Target, an mRNA interferase: MEKICFKENNTKICDREITRGDLILVNFPDVGGSVQAGVRPAIVVQNNIGNKYSPCLIVAPLTSNISKNKTYFPTHVLLNKTSGVAKTSVVLCEQLATISKTKIISYLGHLTPNEMRRISQAICISLALTSHDVSANQKLA

Starting minibinder, 72 residues: QSADEKFEKGLELYKEFFEELMETYDDKEDRDEAFENYVEHIRLNIGDDDFPEEIEEFIEKLKEIKEEVDAQ

Modelled complex:
């Protein structure tokens, strides 16, 4: 199965449909402050309508610079070696980034539904997106 | 810096996020599910190999917090 969307030689950019849950290799731009510039794996967390029509993606980067295969941050998700991750890594759900599709280097894999559920939870934690129903209808008793 | 300090600060963060999470659900069934998911999140992120008794004590504290909200 072909896991690489991008070809170099005399190349058309791969027209692979990018979907939420894809693990991709991305060249992150230097946005200042010594933050995570350079080539890093990332998870696509944007909705699939955005993935289809926007020139940009929203992603959560990974790092393998971790101690003892654990993380103490509730906004992180620890991924064991699975789904295209070469080694144990942490998804940094507090470091969400918008990137141009032109920065995608390659396709690495796709996360399982359970892994994406855990990432969705960590994104909600990171962004304070709770089941708070801001509708006044339920609170006007 | 030390592993103990990182662990203790981590538990403090997990507790603060959990308290906020429990206050956002009006339905006990939703809080029950959120609690189960949060415990899984802790076990997968932190593990229990270095501090097994402390992790179980912490989970019990979270359960007590949830039960206080359930009783409101």
């Amino acid at each position: 199965m072909e896991k690489i969307c991008f070809k170099e030689n005399n190349t058309k950019i791969c027209d692979r449909e990018i979907t939420r849950g894809d693990l991709i290799l991305v060249n992150f731009p230097d946005v200042g402050g010594s933050v995570q510039a350079g080539v890093r794996p990332a998870i696509v967390v944007q909705n699939n309508i955005g993935n289809k029509y926007s020139p940009c993606l929203i992603v959560a980067p990974l790092t393998s610079n971790i101690s003892k295969n654990k993380t103490y941050f509730p906004t992180h998700v620890l991924l064991n070696k699975t789904s295209g991750v070469a080694k144990t890594s942490v998804v940094l759900c507090e470091q969400l980034a918008t990137i141009s599709k032109t920065k995608i280097i390659s396709y690495l894999g796709h996360l399982t539904p359970n892994e994406m559920r855990r990432i969705s939870q960590a994104i909600c934690i990171s962004l304070a997106l709770t089941s708070h129903d801001v509708s006044a209808n339920q609170k006007l008793a | 810096q030390s592993a103990d300090e990182k662990f203790e600060k981590g538990l403090e963060l997990y507790k603060e996020f959990f308290e906020e999470l429990m206050e956002t659900y009006d339905d006990k069934e939703d809080r029950d599910e959120a609690f189960e998911n949060y415990v899984e999140h802790i076990r997968l992120n932190i593990g229990d190999d270095d501090f097994p008794e402390e992790i179980e004590e912490f989970i019990e504290k979270l359960k007590e917090i949830k039960e206080e909200v359930d009783a409101q």

The site includes a target loop carrying K70, T71, Y72, F73 and P74, the strand from H76 to L78, a helical face bearing R117, R118, Q121 and I125, and the stretch around T130. The binder's helix 1 lies against Y72 to P74, its helix 2 reaches both the helical face and the strand, and the following loop meets K70. All structures and binding outcomes here are computed, not measured. Each design modifies the running best, initially the starting sequence, and is compared with it.

With K6Q/I46F/D49V, the binder is predicted to hold the target less firmly. Beforehand, binder K6 and I46 rest against target Y72, and binder D49 forms a salt bridge with target K70. Valine cannot keep that charge pair, but the variant has no reliable pose and no substitution can be singled out.

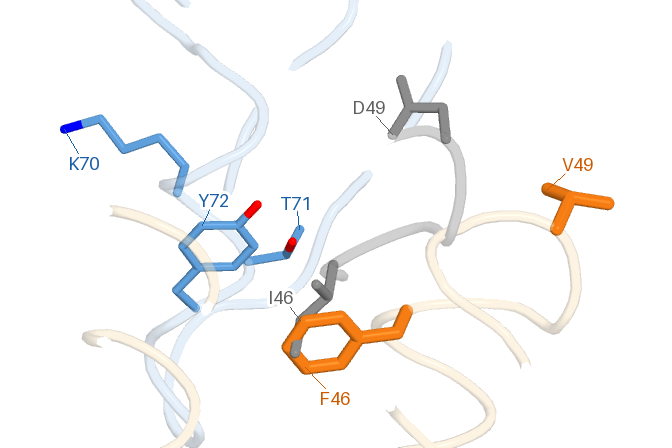
I46F and D49V beside target K70, T71 and Y72, with old side chains gray, new ones orange and target residues blue. Only one of the repeated predictions is pictured each time, with dashes for its possible hydrogen bonds; some don't hold up in repeat predictions, and the text doesn't count them.

Change: Y38F. Predicted effect on the binder's hold: looser. The helix 2 tyrosine lies against target I125, and the variant cannot be placed with confidence. Phenylalanine keeps the ring, which suggests that the hydroxyl matters, although the contacts do not show how.

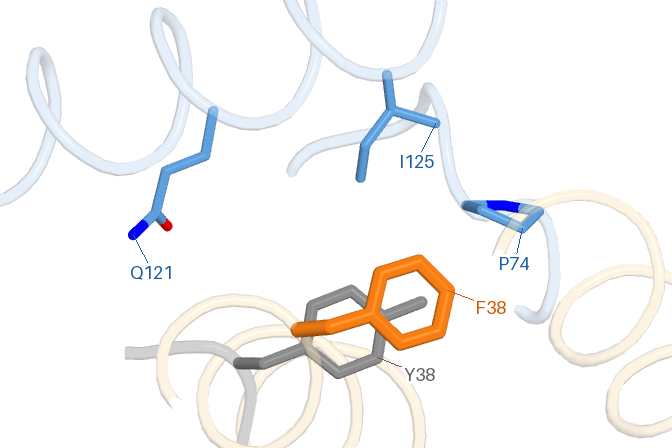
Y38F with target P74, Q121 and I125.

The E16A/F17A/D30E substitutions greatly enhance predicted affinity, and this design becomes the running best. Positions 16 and 30 make no stable target contact before or after. In helix 1, A17 keeps the phenylalanine's contacts with target P74 and I125 but not T75. Binder L21 and the A34 backbone now engage target Q121, and binder D26 hydrogen-bonds to target H132, while binder N37 and E40 lose their bonds to target R117. The helices may settle differently, but the gain belongs to the substitutions as a group.

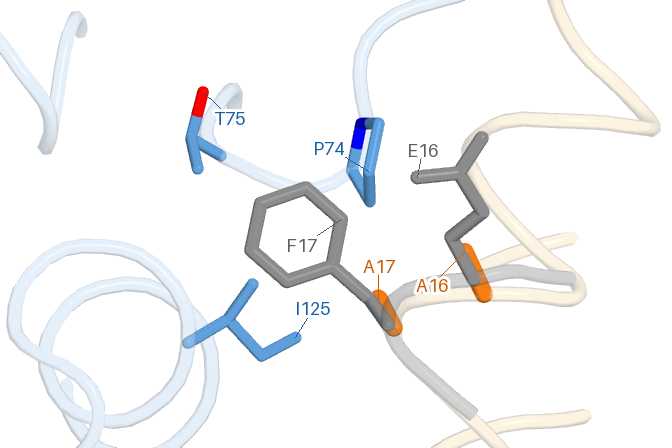
F17A and E16A with target P74, T75 and I125.

With K6I, the modelled binder holds the target less firmly. Isoleucine keeps the helix 1 contact with target Y72 and adds N69, but binder A17 leaves target I125, and binder L21 and A34 leave target Q121. The local gain appears to cost fit farther along the interface.

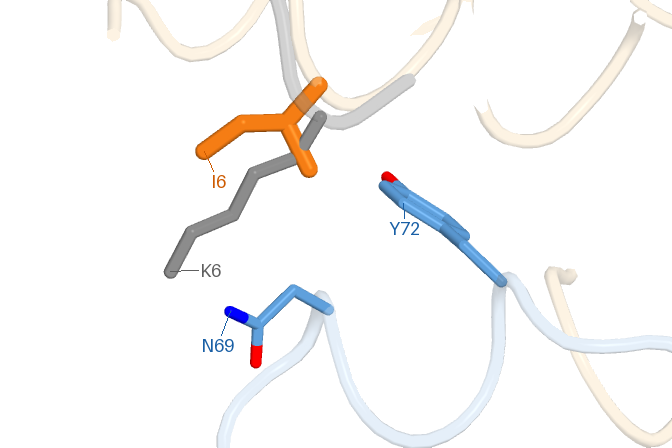
K6I with target N69 and Y72.

Change: L13V/A17K/E40K. Predicted hold: much looser. Binder L13 and A17 had covered the nonpolar target residues F73, P74 and I125, and binder E40 had hydrogen-bonded to target N114. No dependable pose remains. Lysine beside that nonpolar patch, or near the target's arginines, is a plausible liability, but neither is tested alone.

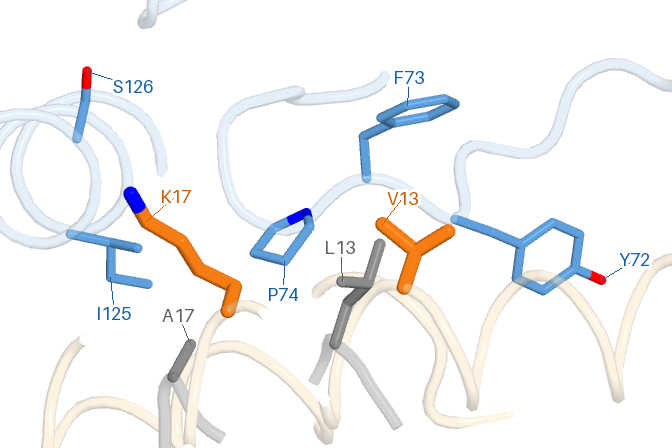
L13V and A17K with target Y72, F73, P74, I125 and S126.

The Y25F substitution sharply reduces predicted affinity. In the loop between the binder's helices, tyrosine only grazes target S131, whereas phenylalanine packs against it. However, binder D26, A34 and I46 lose their hydrogen bonds to target H132, Q121 and K70, respectively. The hydroxyl may help position the binder indirectly.

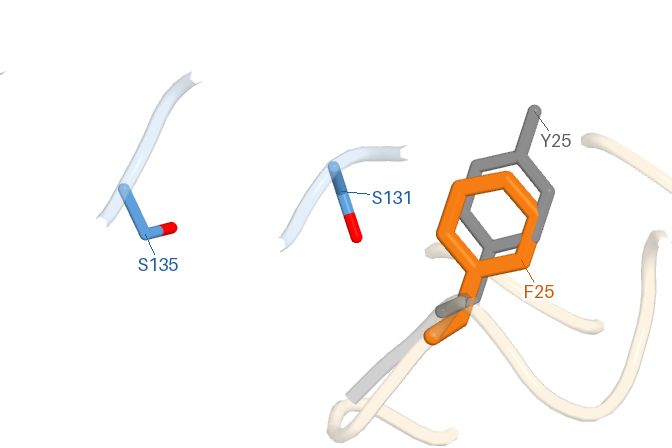
Y25F with target S131 and S135.

With H41E, the binder is expected to hold the target much less firmly. The helix 2 histidine hydrogen-bonds to the target's P74 backbone and R118, and touches V77. Glutamate forms a salt bridge with R118 but gives up P74 and V77, and bonds to target Q121, S131 and H132 also disappear. A carboxylate cannot donate a hydrogen bond to a backbone carbonyl, which may outweigh the new charge pair.

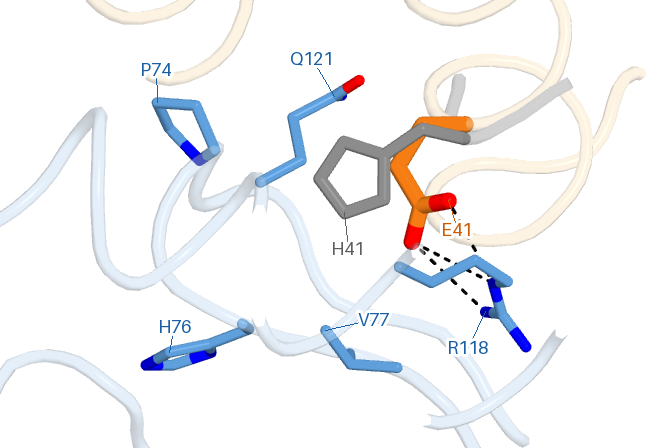
H41E with target P74, H76, V77, R118 and Q121.

Change: D26H. Predicted hold: neither tighter nor looser. This binder loop position loses its hydrogen bond to target H132 and finds no lasting replacement. Bonds to target S131 and N114 also go, so these polar contacts seem dispensable here. The running best stays.

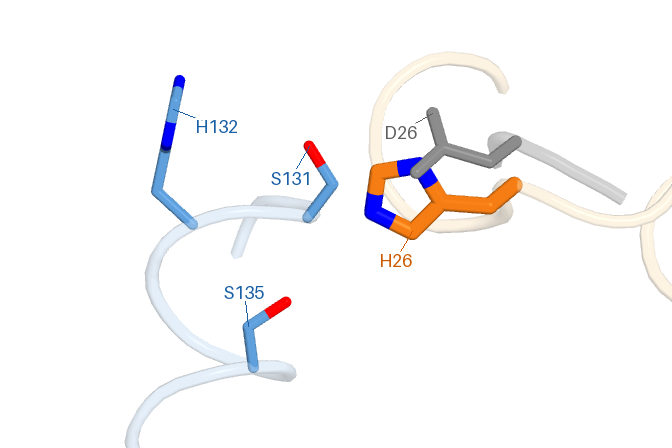
D26H with target S131, H132 and S135.

The G10D substitution strongly reduces predicted affinity. The helix 1 glycine just brushes target Y72, and the aspartate variant has no trustworthy pose. There is probably little room for a side chain against this aromatic loop, particularly a charged one.

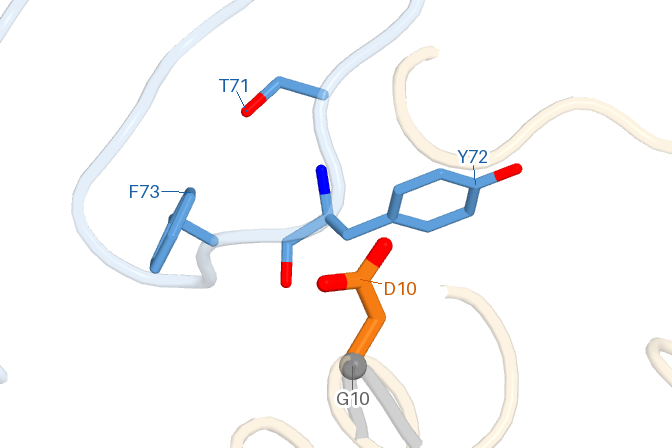
G10D laid onto the earlier design's pose, with target T71, Y72 and F73.

With Y25L, the modelled binder holds the target far less firmly. Leucine trades the tyrosine's light touch on target S131 for packing against T130, while binder A17, L21 and T24 lose contacts with target I125, Q121 and S131, respectively. As with Y25F, a purely nonpolar residue seems unable to do the tyrosine's job.

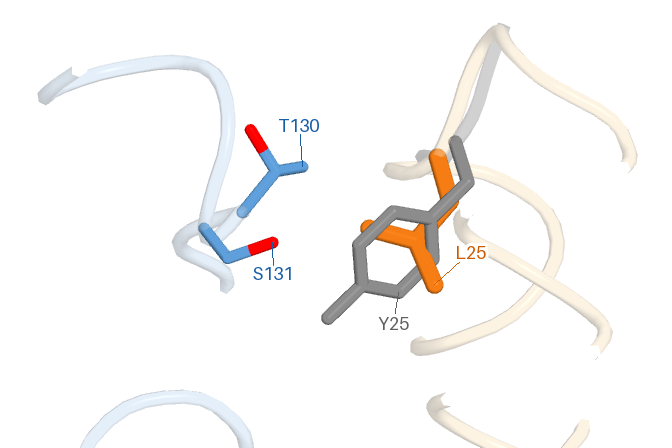
Y25L with target T130 and S131, the old binder laid onto the new pose.

Change: L13H. Predicted hold: about the same. Histidine lies against target F73 and P74 just as leucine does, so this helix 1 position apparently accepts a more polar side chain that covers the same surface. The substitution is not kept.

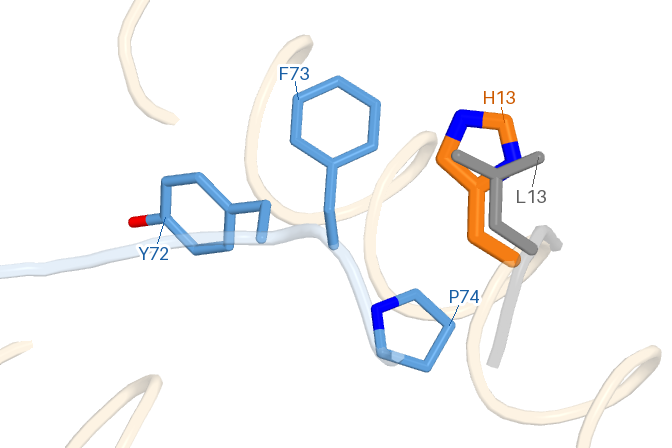
L13H with target Y72, F73 and P74.

The H41N substitution enhances predicted affinity and is carried forward. Asparagine keeps the hydrogen bond to target R118, gives up V77, and bonds to the backbone of H76 in place of P74. Binder N37 gains contacts with target R117, R118 and Q121, though binder D26 releases target H132. Like histidine and unlike glutamate, the amide can both donate and accept hydrogen bonds, and its smaller size may let helix 2 sit closer.

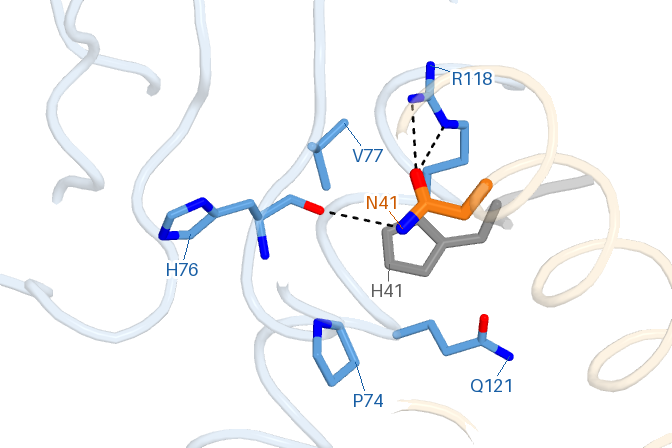
H41N with target P74, H76, V77, R118 and Q121.

With L44W, the binder is predicted to hold the target much less firmly. Tryptophan keeps the leucine's contact with target R118 and adds packing and a hydrogen bond at L78. Yet binder N41 loses its bond to the target's H76 backbone, and binder N37 loses contacts with target R117 and R118. The bulky ring probably displaces helix 2.

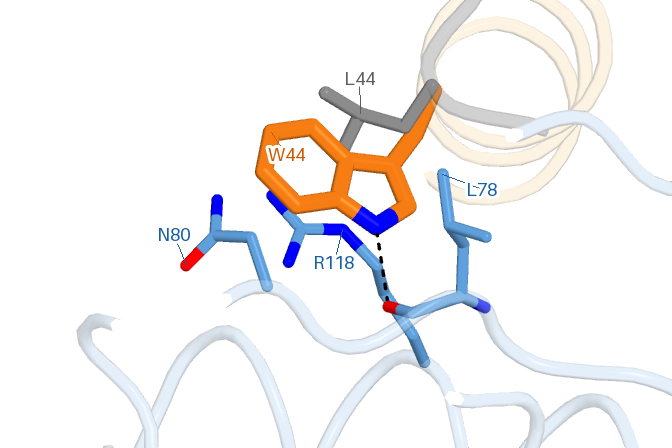
L44W with target L78, N80 and R118.

Change: F7V/E30N/D49N. Predicted hold: looser. Binder V7 still meets target Y72, and position 30 still has no steady partner. Binder N49 only skims target K70, replacing a salt bridge, and the binder's I46 backbone also lets go of that lysine. The lost charge pair or the lost aromatic ring could each contribute.

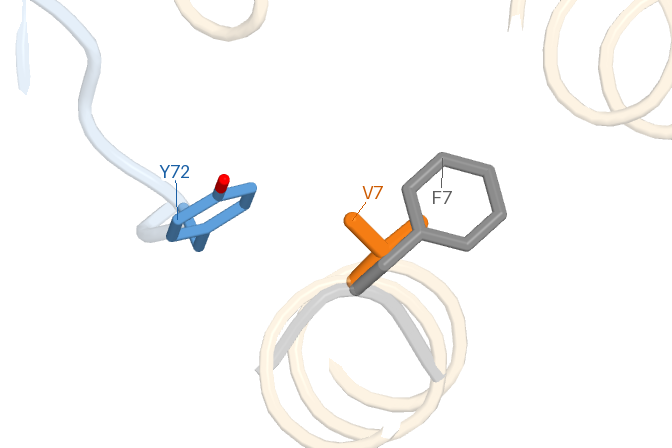
F7V with target Y72.

The L44E substitution is neutral with respect to predicted affinity and is not kept. Glutamate rests against target R118 as leucine does, without forming a salt bridge. Taken with L44W, this suggests that size matters more here than charge.

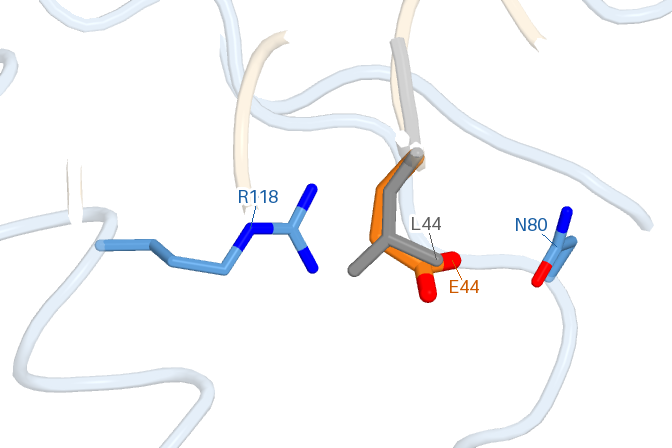
L44E with target N80 and R118.

With E30H, the modelled binder holds the target about as firmly. Neither side chain at this helix 2 position makes a persistent target contact, consistent with the lack of effect. E30 stays.

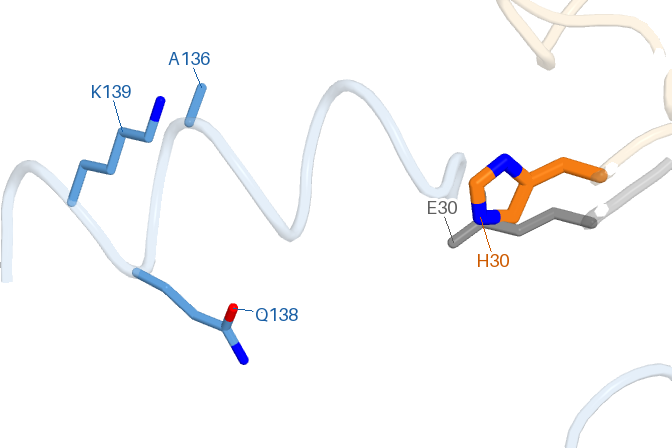
E30H with target A136, Q138 and K139.

Change: A17Y. Predicted hold: essentially unchanged. In the running best, binder A17 touches only target P74, and tyrosine extends to T75 and I125. Binder E40 regains its salt bridge with target R117, but binder L21 and A34 leave target Q121. The gains and losses seem to balance, so F17A's smaller size alone may not explain the earlier improvement. Alanine is retained.

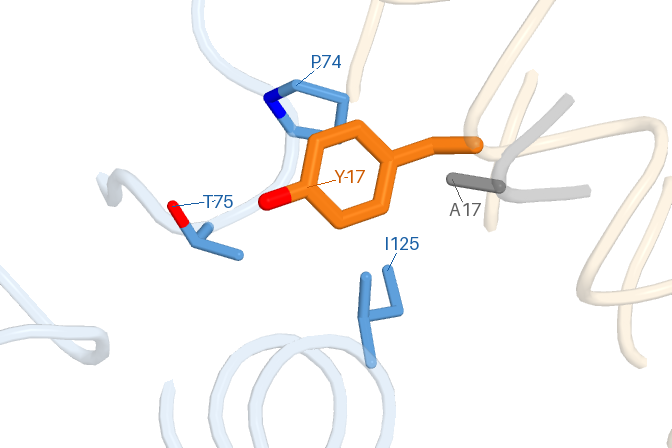
A17Y with target P74, T75 and I125.

The N37I substitution enhances predicted affinity, giving a new running best. Isoleucine gives up the asparagine's hydrogen bonds to the target's R117 backbone and Q121, but still packs against R117, R118 and Q121. The aliphatic stems of these polar residues likely suit a hydrophobic partner, and isoleucine also favors a helix more than asparagine does.

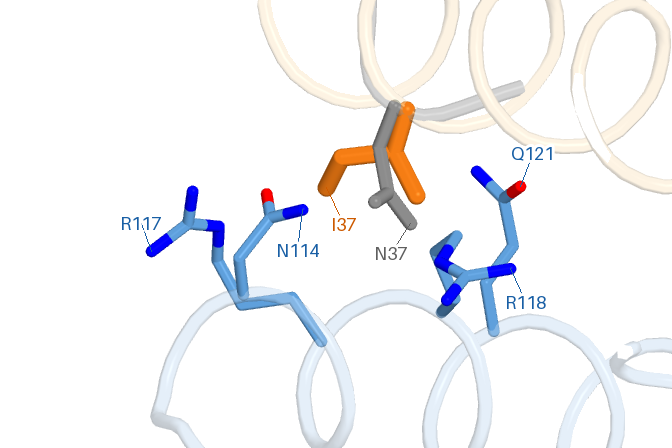
N37I with target N114, R117, R118 and Q121.

With G10I/A34Q/G47Y, the binder is expected to hold the target far less firmly. Binder I10 presses on target T71 and F73, binder Q34 adds a side-chain hydrogen bond to target Q121, and binder Y47 reaches target K68 where glycine had grazed K70. Meanwhile, binder K6 and F7 come off target Y72. Crowding at position 10 would agree with G10D, although the other substitutions may contribute.

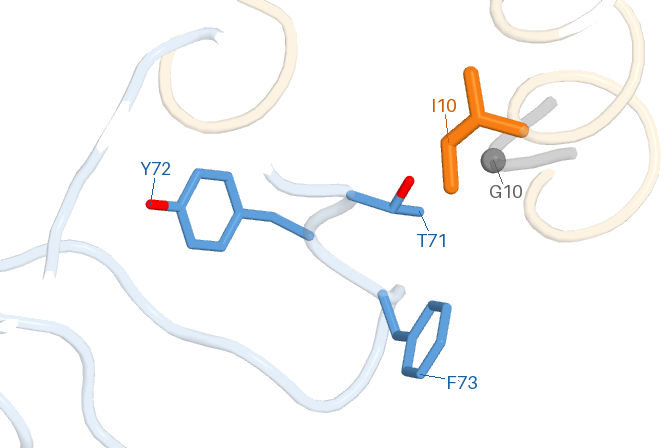
G10I with target T71, Y72 and F73.

The best design overall carries E16A/F17A/D30E/N37I/H41N. It has a confidently modelled interface and is predicted to bind far better than the start.

Final sequence: QSADEKFEKGLELYKAAFEELMETYDDKEERDEAFEIYVENIRLNIGDDDFPEEIEEFIEKLKEIKEEVDAQ

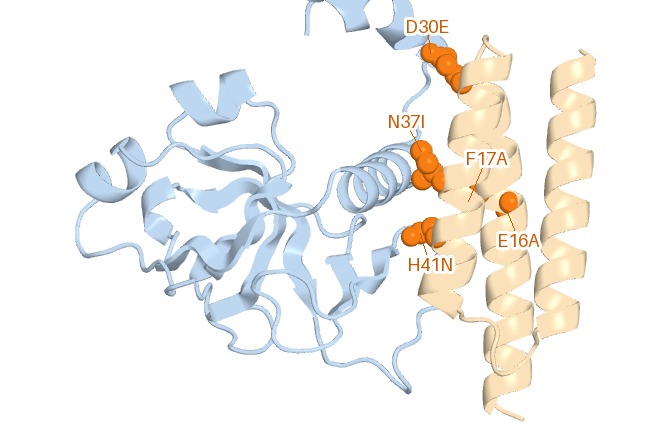
The final complex, with the target pale blue, the binder pale orange and side chains that differ from the start as orange spheres.

The predictions favor a binder that covers target Y72 to P74 with K6, F7, L13 and Y14, keeping glycine at position 10. Against the target's helical face, they favor hydrophobic isoleucine at binder position 37, with L21 and Y38 on target Q121 and I125. Binder position 41 does best with a compact, neutral amide that links the target's H76 backbone and R118. Binder N45 bonds to the target backbone and D49 pairs with target K70, though neither is tested alone. Binder positions 13, 17, 26, 30 and 44 tolerate at least some variation.

The predictions disfavor replacing the binder's tyrosines at 25 and 38 with nonpolar residues, or placing isoleucine at 6, an acid at 10 or 41, or a bulky ring at 44. On this target, an added local contact often comes with losses elsewhere, so each substitution is best judged across the whole interface.